Designing a small helical binder for a LysR-type substrate-binding domain

How does a small helical protein hold a surface that is greasy in some places, strongly charged in others, and edged with exposed backbone? Nonpolar side chains must find the greasy patches, charged ones must meet their opposites, and polar ones must satisfy the backbone. The target is the LysR substrate-binding domain-containing protein from Ralstonia solanacearum. LysR-type proteins are bacterial transcription regulators, and this domain typically senses small molecules. Both the structures and the binding outcomes here are computed from models; none has been tested at the bench.

Target sequence: MRGELRLWMPVVFGCHCVAPILRQLARDHPVLELDLHFSDRQADIIAEHIDLAIRNGAIGPSTGQLRARRLSNQKKMLCASPDYLARRGAPEGIAALAAHDLLLYWRADYVQPWLVPDENGRSTEAALASRLRFDDLAVVADAARAGMGLAWLPRWLVSEPLRQSALVSVLDTHSLASIECHALRPVAPNMPLRLRSAIDALVAGLLDAVEPRQHAGD
Starting binder, a 68-residue minibinder: GMSPEKREILISAKYFFNQFEKWSKEYKEVKEDFKSGEAGLNFLKASLRDAIDAYNEFVFYYRKFLAS

Here is the predicted structure of the unmutated complex.
Amino acid sequence: MRGELRLWMPVVFGCHCVAPILRQLARDHPVLELDLHFSDRQADIIAEHIDLAIRNGAIGPSTGQLRARRLSNQKKMLCASPDYLARRGAPEGIAALAAHDLLLYWRADYVQPWLVPDENGRSTEAALASRLRFDDLAVVADAARAGMGLAWLPRWLVSEPLRQSALVSVLDTHSLASIECHALRPVAPNMPLRLRSAIDALVAGLLDAVEPRQHAGD
Amino acid sequence: GMSPEKREILISAKYFFNQFEKWSKEYKEVKEDFKSGEAGLNFLKASLRDAIDAYNEFVFYYRKFLAS
């Protein structure tokens, strides 16, 4: 398997979850060329000649130029430090969030919404406002650990602070909603083997690394 | 009526049932792509796992709702 792949991925998710998988792919295929870009900017996939872009969250309306394939579901958790909760109390429902300090993930021209189930069990956006918005998820997690407020964070990012009790989950029934992670690529008549192999490797690696199974005994 | 806690448990059960239906449909599509060679085995396994996990979560919250 040979040729070049130009890949684009979010900074924290890319460094934490994706890069290890692609390193192994490169080791397994020594003549494969990988051009890896880590940025939270929404690159123009067509204009920048990107073979595959990894994106978390909403994909926006289809233009017909791109094909999306889901890579994983990322469970997210509402978290806060014990110190914050001792000062402000734990929220007891979505409505209580309006009285709390919220730490929002933001980039470019929009804030990533927090997704919660509505009364019919469908995902809907919570209407949230905050004075603290960050364009890096690791910084959001650091702010939450520092007691600055509540944050809705991916489980893969906060598993260690949760185990150490540096963070505590809140509103567990409302924080079960997940964010879909997609691979976006230009529409083309044929998918090269190198691209299909990369997508298959990503799906496999993310299945085990990001979302450990909960229904079997650990 | 229903307590706020019991209502939230029911909402969670409904959410995971909706996820189960969504991922079951996706699994069927991925299965056809696998048969045609357009999807790999790992993609097929992941799509099935997503459906099974959602069903198990639905059962968990539904049982909790009945006991609440």

In the starting model, two binder helices lie on the target. Helix 1 runs past the target's Pro117 to Gly121 and His174 to Ser178, where the binder's Tyr15 and Ile11 pack. Further along, its Lys22 pairs with the target's Glu180, and its Glu26 and Asp33 pair with the target's Arg70 and Arg69. Helix 2 sets the binder's Phe43 against the target's Arg69 and Val203, with Asn42 beside Asp200. Each mutant below is compared with the running best, which at first is this starting design.

1. Introducing K22R/Y61R is predicted to lower binding to the target by a large margin, so the running best stays. In helix 1, Lys22 forms a salt bridge with the target's Glu180; in helix 2, Tyr61 packs against the target's Leu176. The mutant's modelled pose is too uncertain to read new contacts. Arginine keeps the positive charge at 22, so charge alone does not explain the loss, and the pair cannot be separated.

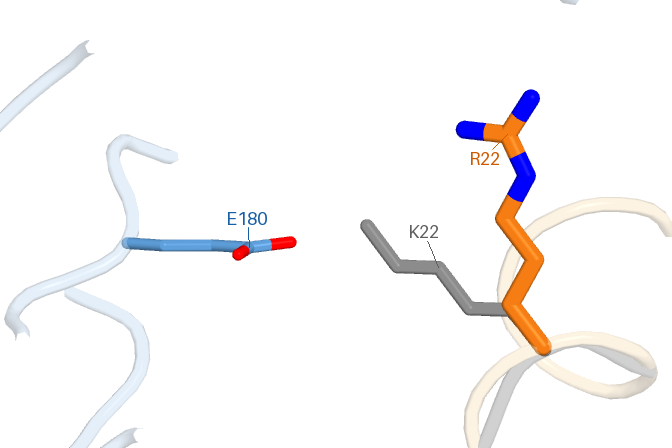
The target bound by the K22R variant, laid onto the earlier design's pose, with the old side chain gray, the new one orange and the target's Glu180 blue. Dashes in these pictures mark polar contacts in a single prediction; some don't hold up in repeat predictions, and the text doesn't count them.

2. The Y15L/E57D variant's engagement with the target likely fades, a plain loss, and the running best is unchanged. Tyr15, in helix 1, packs on the target's Pro117, Gly121, Leu176 and Ala177, and its side chain hydrogen-bonds to the backbone of Ser178. Glu57, in helix 2, only grazes Gln214. The new pose is not reliable, but leucine has no polar group to replace tyrosine's, which may matter.

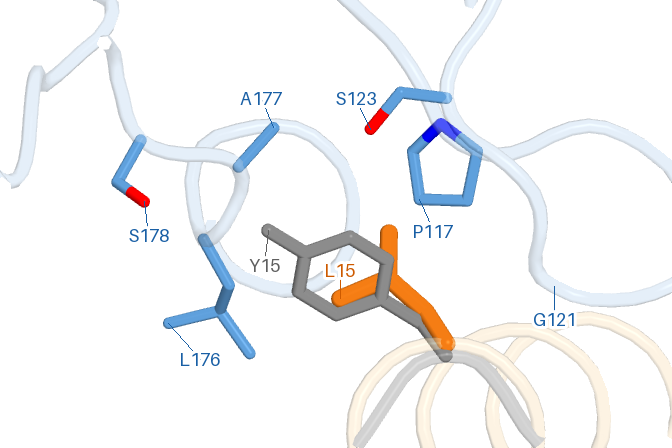
The target bound by the Y15L variant, laid onto the earlier design's pose, with the target's Pro117, Gly121, Ser123, Leu176, Ala177 and Ser178 drawn.

3. Here is the call for W23Y/F43Y: predicted binding is up, by a large margin, and both mutations carry forward into a new running best. In helix 1, Tyr23 still packs on the target's Arg70 and Asn73, as Trp23 did, and adds a hydrogen bond to Asn73. In helix 2, Tyr43 keeps Phe43's packing on Arg69 and Val203, reaches Ile199, and hydrogen-bonds to the backbone of Arg70; its own backbone now bonds to Asp200. At 23, a ring that also carries a polar group probably suits this mixed surface, but the two mutations arrive together and share the credit.

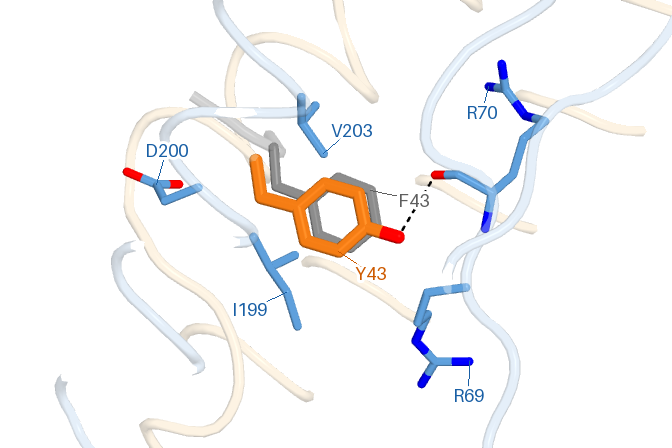
The target bound by the F43Y variant, with the target's Arg69, Arg70, Ile199, Asp200 and Val203 drawn.

4. The predicted outcome of R49D/D50Y for engagement of the target is a large loss, and the running best stands. Both residues sit in helix 2. Arg49 packs on the target's Leu207 and pairs with Asp208, though Arg213 is also near; Asp50 pairs with Arg70. No dependable pose emerges for the mutant. The likely problem is charge: an acid at 49 faces Asp208, and tyrosine at 50 cannot pair with Arg70.

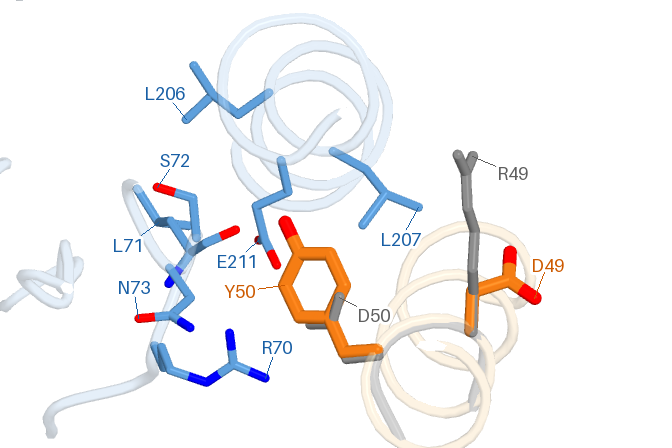
The target bound by the R49D/D50Y variant, laid onto the earlier design's pose, with target residues including Arg70, Leu207 and Glu211 drawn.

5. As a result of E26R/E38L, affinity toward the target is predicted to be lost, again by a large margin; neither mutation is kept. Glu26, in helix 1, forms a salt bridge with the target's Arg70. Glu38, in the loop between the helices, only skims Arg185, Met191 and Arg196. The model cannot place the mutant with confidence. Arginine at 26 would set positive against positive, a plausible main cause, though the leucine is not excluded.

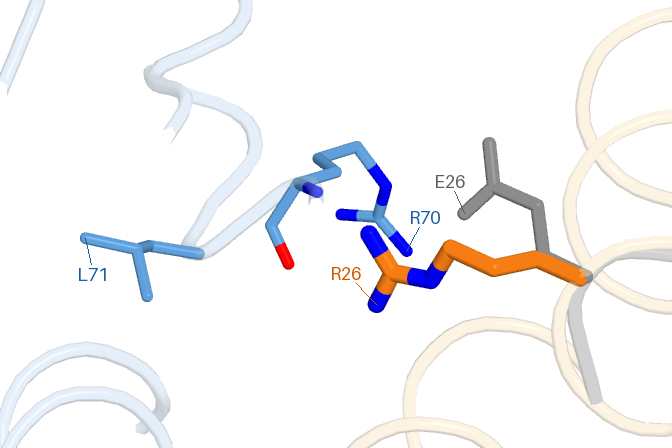
The target bound by the E26R variant, laid onto the earlier design's pose, with the target's Arg70 and Leu71 drawn.

6. Introducing K22E/G37Y is predicted to lower binding to the target, and the drop is large, so the running best holds. Lys22 has its salt bridge with the target's Glu180, while the loop residue Gly37 offers a backbone hydrogen bond to Arg196. The mutant's pose is too unsure to interpret. Glutamate at 22 probably repels Glu180, but the bulk added at 37 may also contribute.

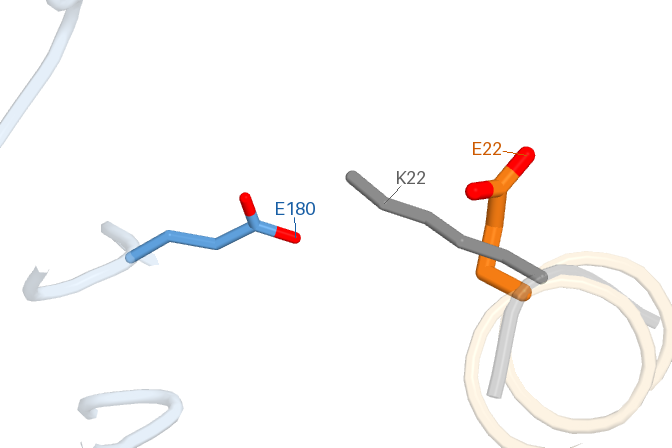
The target bound by the K22E variant, laid onto the earlier design's pose, with the target's Glu180 drawn.

7. The S12T/N18Y variant's engagement with the target likely remains steady, so the running best is not replaced. Both positions are in helix 1. Ser12 gives up a hydrogen bond to the target's Ser175, and Thr12 packs on His174 instead. Asn18 gives up side-chain hydrogen bonds to the backbone of Asn120 and Gly121, while Tyr18 packs on Arg122. Elsewhere the binder's Arg63 gains a salt bridge with Asp218. New packing appears to offset the lost polar contacts.

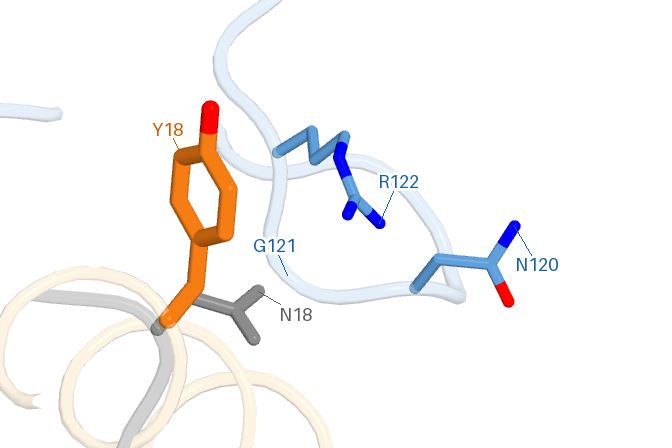
The target bound by the N18Y variant, with the target's Asn120, Gly121 and Arg122 drawn.

8. Here is the call for E8Y/I11L: predicted binding is down, a plain loss, and the running best remains. Both residues lie near the start of helix 1. Glu8 packs on and hydrogen-bonds to the target's His174; Tyr8 also packs on Ile94, Val116 and Pro117 and bonds to the backbone of His174. Leu11 keeps Ile11's packing on Pro117 but trades Glu119 for Asp118. Nearby, Lys14 loses Asn120. The contacts at position 8 grow, so they do not account for the loss.

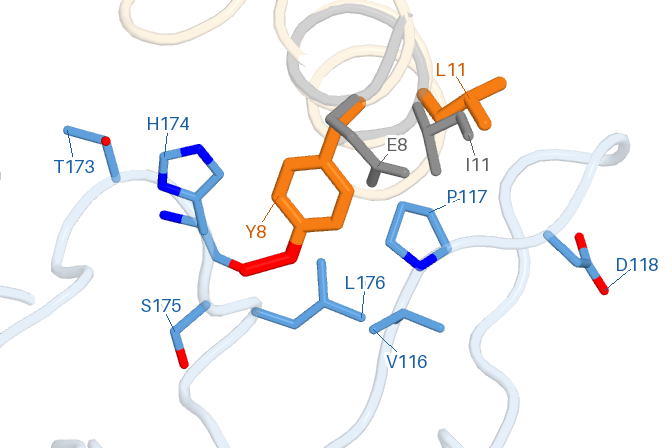
The target bound by the E8Y/I11L variant, with the old binder laid onto the new pose and the target's Val116, Pro117, Asp118 and Thr173 to Leu176 drawn.

9. The predicted outcome of E8F/Y43L for engagement of the target is a large improvement, and both mutations enter the running best. Phe8 swaps Glu8's hydrogen bond to the target's His174 for packing on Thr173, His174 and Leu176. Leu43 drops Tyr43's hydrogen bond to the backbone of Arg70 and its contact with Ile199, but keeps Arg69, Val203 and the backbone bond to Asp200. Around it, the binder's Glu29 now pairs with Arg69 and Val30 packs there. The smaller leucine may make room for them, although the gain belongs to the pair.

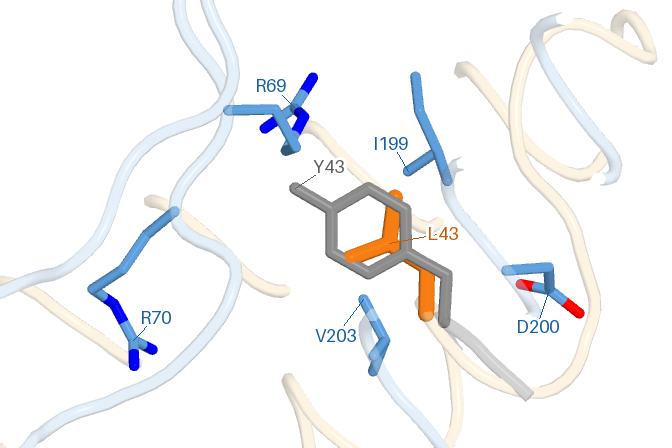
The target bound by the Y43L variant, with the target's Arg69, Arg70, Ile199, Asp200 and Val203 drawn.

10. As a result of Y15V/L43F, affinity toward the target is predicted to be lost, to a plain degree, and the running best stays. Val15 packs on the target's Pro117 and Gly121 but leaves Leu176 and Ala177. Phe43 keeps Leu43's contacts and regains Ile199, yet Val30 leaves Arg69, and Leu41 and Asn42 each lose a hydrogen bond to Asp200. The larger ring at 43 may crowd its neighbors, though Val15 could be equally to blame.

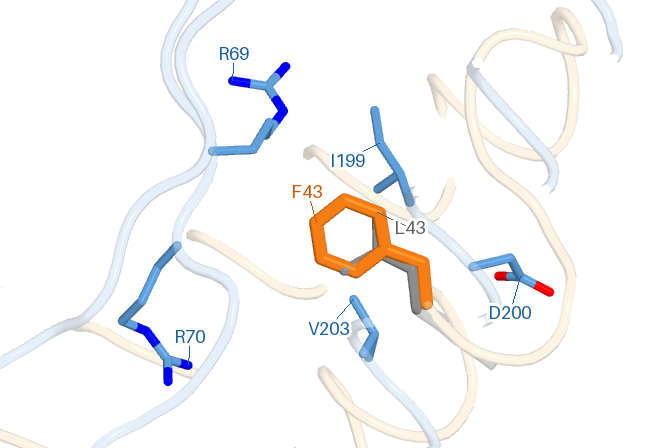
The target bound by the L43F variant, with the target's Arg69, Arg70, Ile199, Asp200 and Val203 drawn.

11. Introducing R7Y/R49K is predicted to leave binding to the target intact, and the running best is kept. At 7, near the start of helix 1, arginine and tyrosine alike just brush the target's Glu119. In helix 2, Lys49 gives up Arg49's packing on Leu207 for a weak touch on Pro212. The binder's Glu38 gains a salt bridge with Arg185. Lysine preserves the positive charge at 49, which may be enough there.

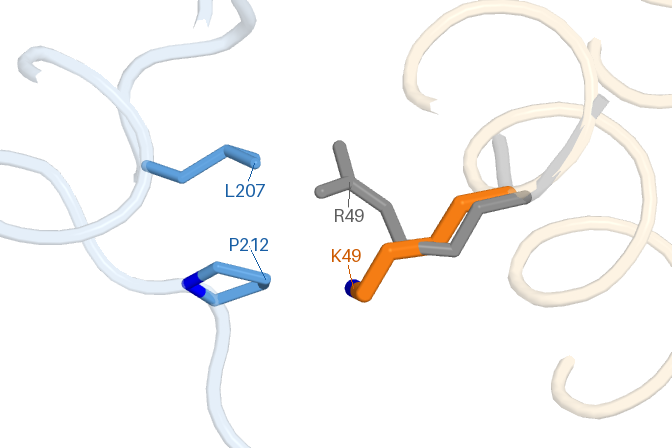
The target bound by the R49K variant, with the target's Leu207 and Pro212 drawn.

12. The R7Y/F8K variant's engagement with the target likely remains steady, and the running best does not change. Phe8 packs on the target's Thr173, His174 and Leu176; Lys8 holds nothing steadily. Meanwhile Tyr15's side chain bonds to the backbone of Ser178, and Asp33 pairs with Arg67. These polar gains may compensate for the lost packing, so Phe8 looks replaceable in this setting.

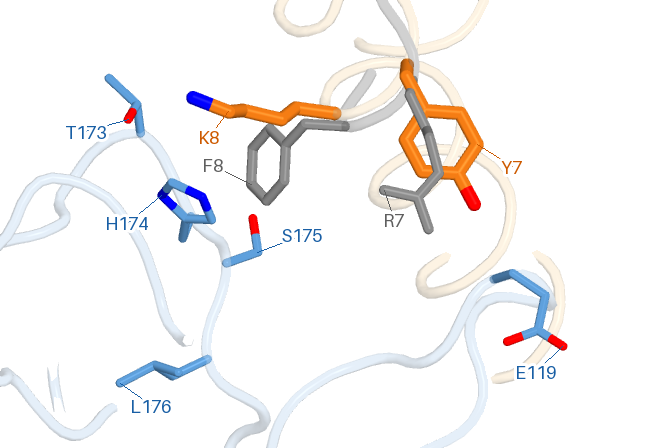
The target bound by the R7Y/F8K variant, with the target's Glu119 and Thr173 to Leu176 drawn.

13. Here is the call for S12M/L43R: predicted binding is down, by a large margin, leaving the running best in place. Met12 loses Ser12's packing on the target's Leu176. Arg43 still packs on Arg69 and Val203, adds Ile199 and keeps the backbone bond to Asp200, but it brings a positive charge close to Arg69. Glu29's salt bridge and Val30's packing at Arg69 both vanish. Repulsion between the two arginines is a likely contributor, with Met12 not ruled out here.

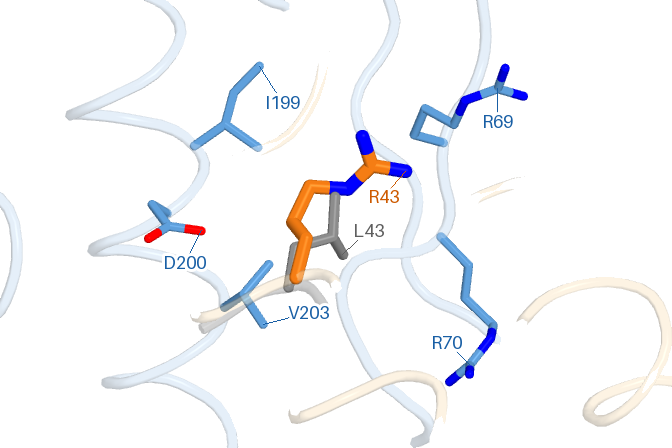
The target bound by the L43R variant, with the target's Arg69, Arg70, Ile199, Asp200 and Val203 drawn.

14. The predicted outcome of N42M/L43W for engagement of the target is a large loss, so neither mutation is adopted. Asn42 hydrogen-bonds to the target's Asp200 through both side chain and backbone, and packs on Asp200 and Ala204; Met42 retains only the packing. Trp43 adds Ile199 to Arg69 and Val203 but loses its backbone bond to Asp200, and Val30 again leaves Arg69. Methionine's nonpolar side chain cannot replace asparagine's hydrogen bonds, a probable part of the cost.

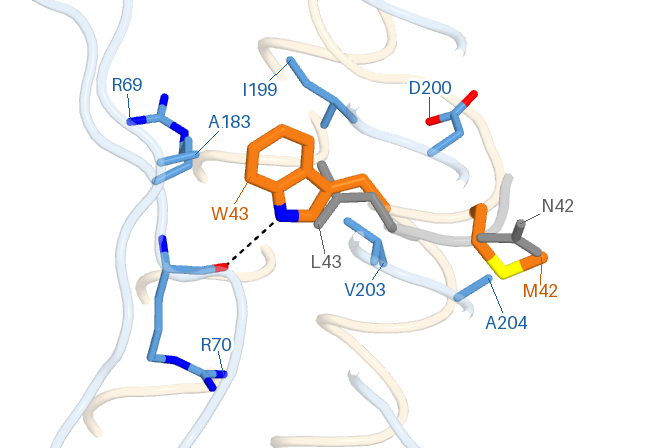
The target bound by the N42M/L43W variant, with target residues including Arg69, Ile199, Asp200, Val203 and Ala204 drawn.

15. As a result of Y15P/N42H, affinity toward the target is predicted to be lost, plainly, and the running best survives. Pro15 hardly meets the target's Gly121. His42 keeps the backbone bond to Asp200 and the packing on Asp200 and Ala204, but not the side-chain hydrogen bonds. In helix 1, Phe8, Ile11 and Lys14 also lose contacts. Proline fits poorly inside a helix, which may explain those losses, though His42 may add to the cost.

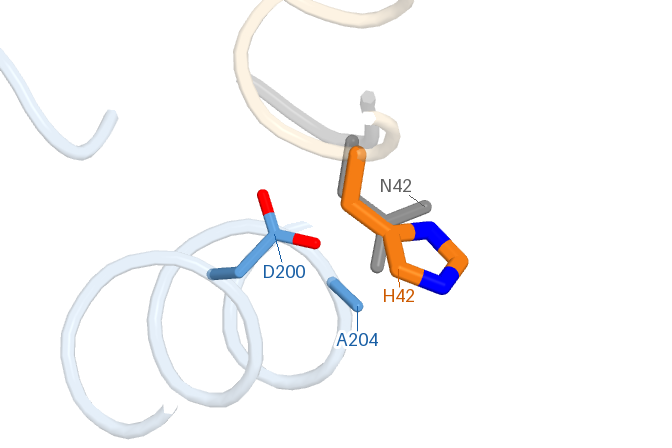
The target bound by the N42H variant, with the target's Asp200 and Ala204 drawn.

16. Introducing R7N/Q19L is predicted to leave binding to the target intact, and the running best stays. Both residues are in helix 1. Arg7 only grazes the target's Glu119, and Asn7 has no lasting contact; neither Gln19 nor Leu19 has one either. Asp33 and Glu38 gain salt bridges with Arg67 and Arg185, while Asn42 loses a hydrogen bond to Asp200. Side chains with so little contact probably have little influence.

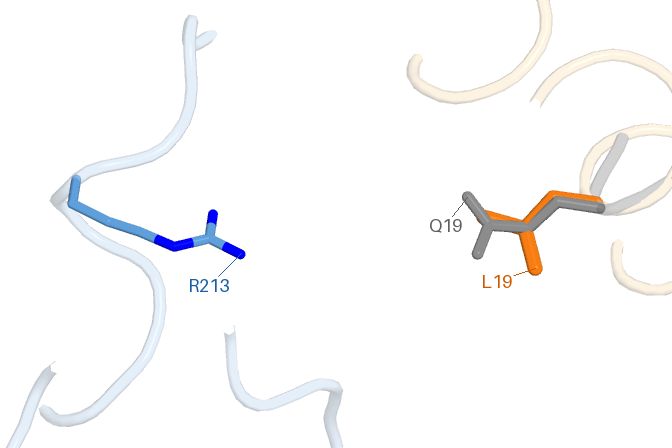
The target bound by the Q19L variant, with the target's Arg213 drawn.

17. The Y15N/F16Y variant's engagement with the target likely remains steady, and the running best is retained. Asn15 loses Tyr15's packing on the target's Leu176 and Ala177, but stays on Gly121 and hydrogen-bonds to its backbone. Phe16 has only a faint contact with Leu176 and Arg213, and Tyr16 has none that lasts. A polar side chain at 15 may make up for the missing ring.

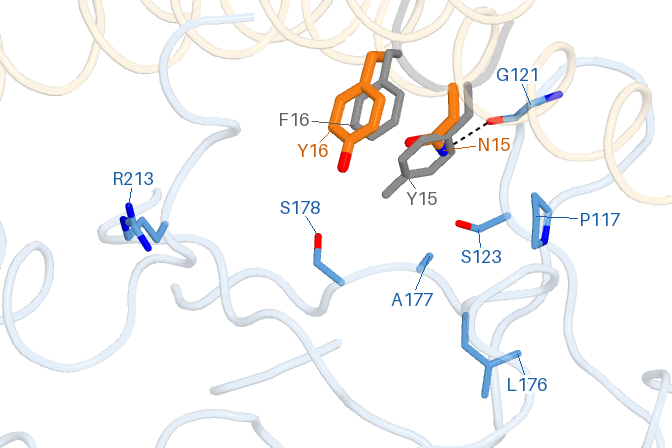
The target bound by the Y15N/F16Y variant, with target residues including Pro117, Gly121, Leu176, Ala177 and Arg213 drawn.

18. Here is the call for S12M/F60N: predicted binding is flat, and the running best stands. Met12 exchanges Ser12's packing on the target's Leu176 for a faint touch on Pro117. In helix 2, Asn60 loses Phe60's packing on His215. Tyr15 gains Pro117 and a side-chain bond to the backbone of Ser178, which may balance the account. Since Met12 is tolerated here, suspicion in the S12M/L43R mutant shifts toward Arg43.

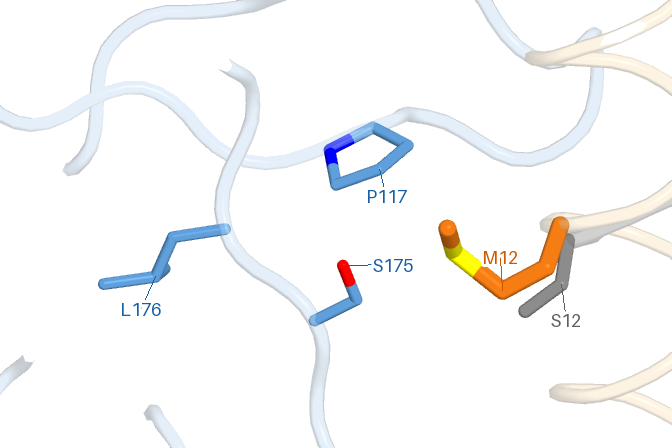
The target bound by the S12M variant, with the target's Pro117, Ser175 and Leu176 drawn.

The overall best is therefore the E8F/Y43L mutant built on W23Y/F43Y. Relative to the start it carries E8F, W23Y and F43L, and it is predicted to bind far better.

Final binder sequence: GMSPEKRFILISAKYFFNQFEKYSKEYKEVKEDFKSGEAGLNLLKASLRDAIDAYNEFVFYYRKFLAS

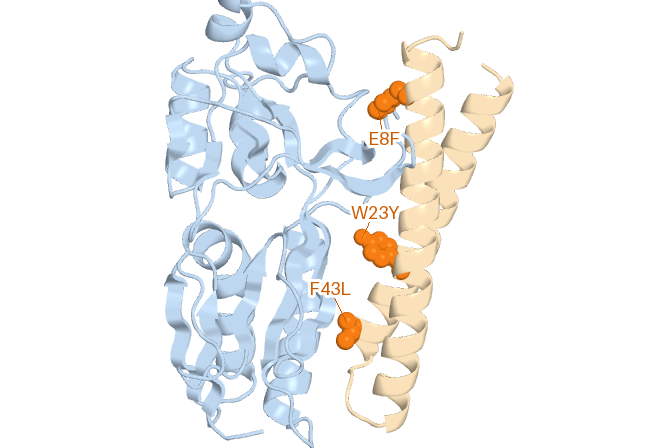
The whole final complex, with the target pale blue, the binder pale orange and the side chains that differ from the start shown as orange spheres.

What does this target want from a binder? The predictions favor a compact nonpolar residue at binder position 43, against the target's Arg69 and Val203. Leucine is the best found; phenylalanine, tryptophan and arginine there all appear in losing pairs, and a positive charge beside Arg69 looks especially risky. Next to it, Asn42 is worth keeping for its hydrogen bonds to Asp200, since histidine and methionine both come with losses, though never alone.

The target's Arg69 and Arg70 call for acids: Glu26, Glu29, Asp33 and Asp50 supply them in the final model, and the mutants that replace Glu26 or Asp50 fare far worse. Opposite the target's Glu180, Lys22 is the safe choice, as both arginine and glutamate sit in heavily losing pairs. Tyrosine at 23 belongs to a winning pair and joins ring packing on Arg70 to hydrogen bonding.

At 15, a side chain with a polar group seems to serve best. Tyrosine and asparagine hold up, while leucine, valine and proline accompany losses. Phe8 arrives with a large gain, yet lysine there costs nothing predicted, so its own share is uncertain. Positions 7, 12, 18, 19 and 60 tolerate the changes that were not paired with a disruptive partner, and 49 accepts lysine. These are the freer places to tune other properties, while the charge pairs and the 42 and 43 contacts are best left undisturbed.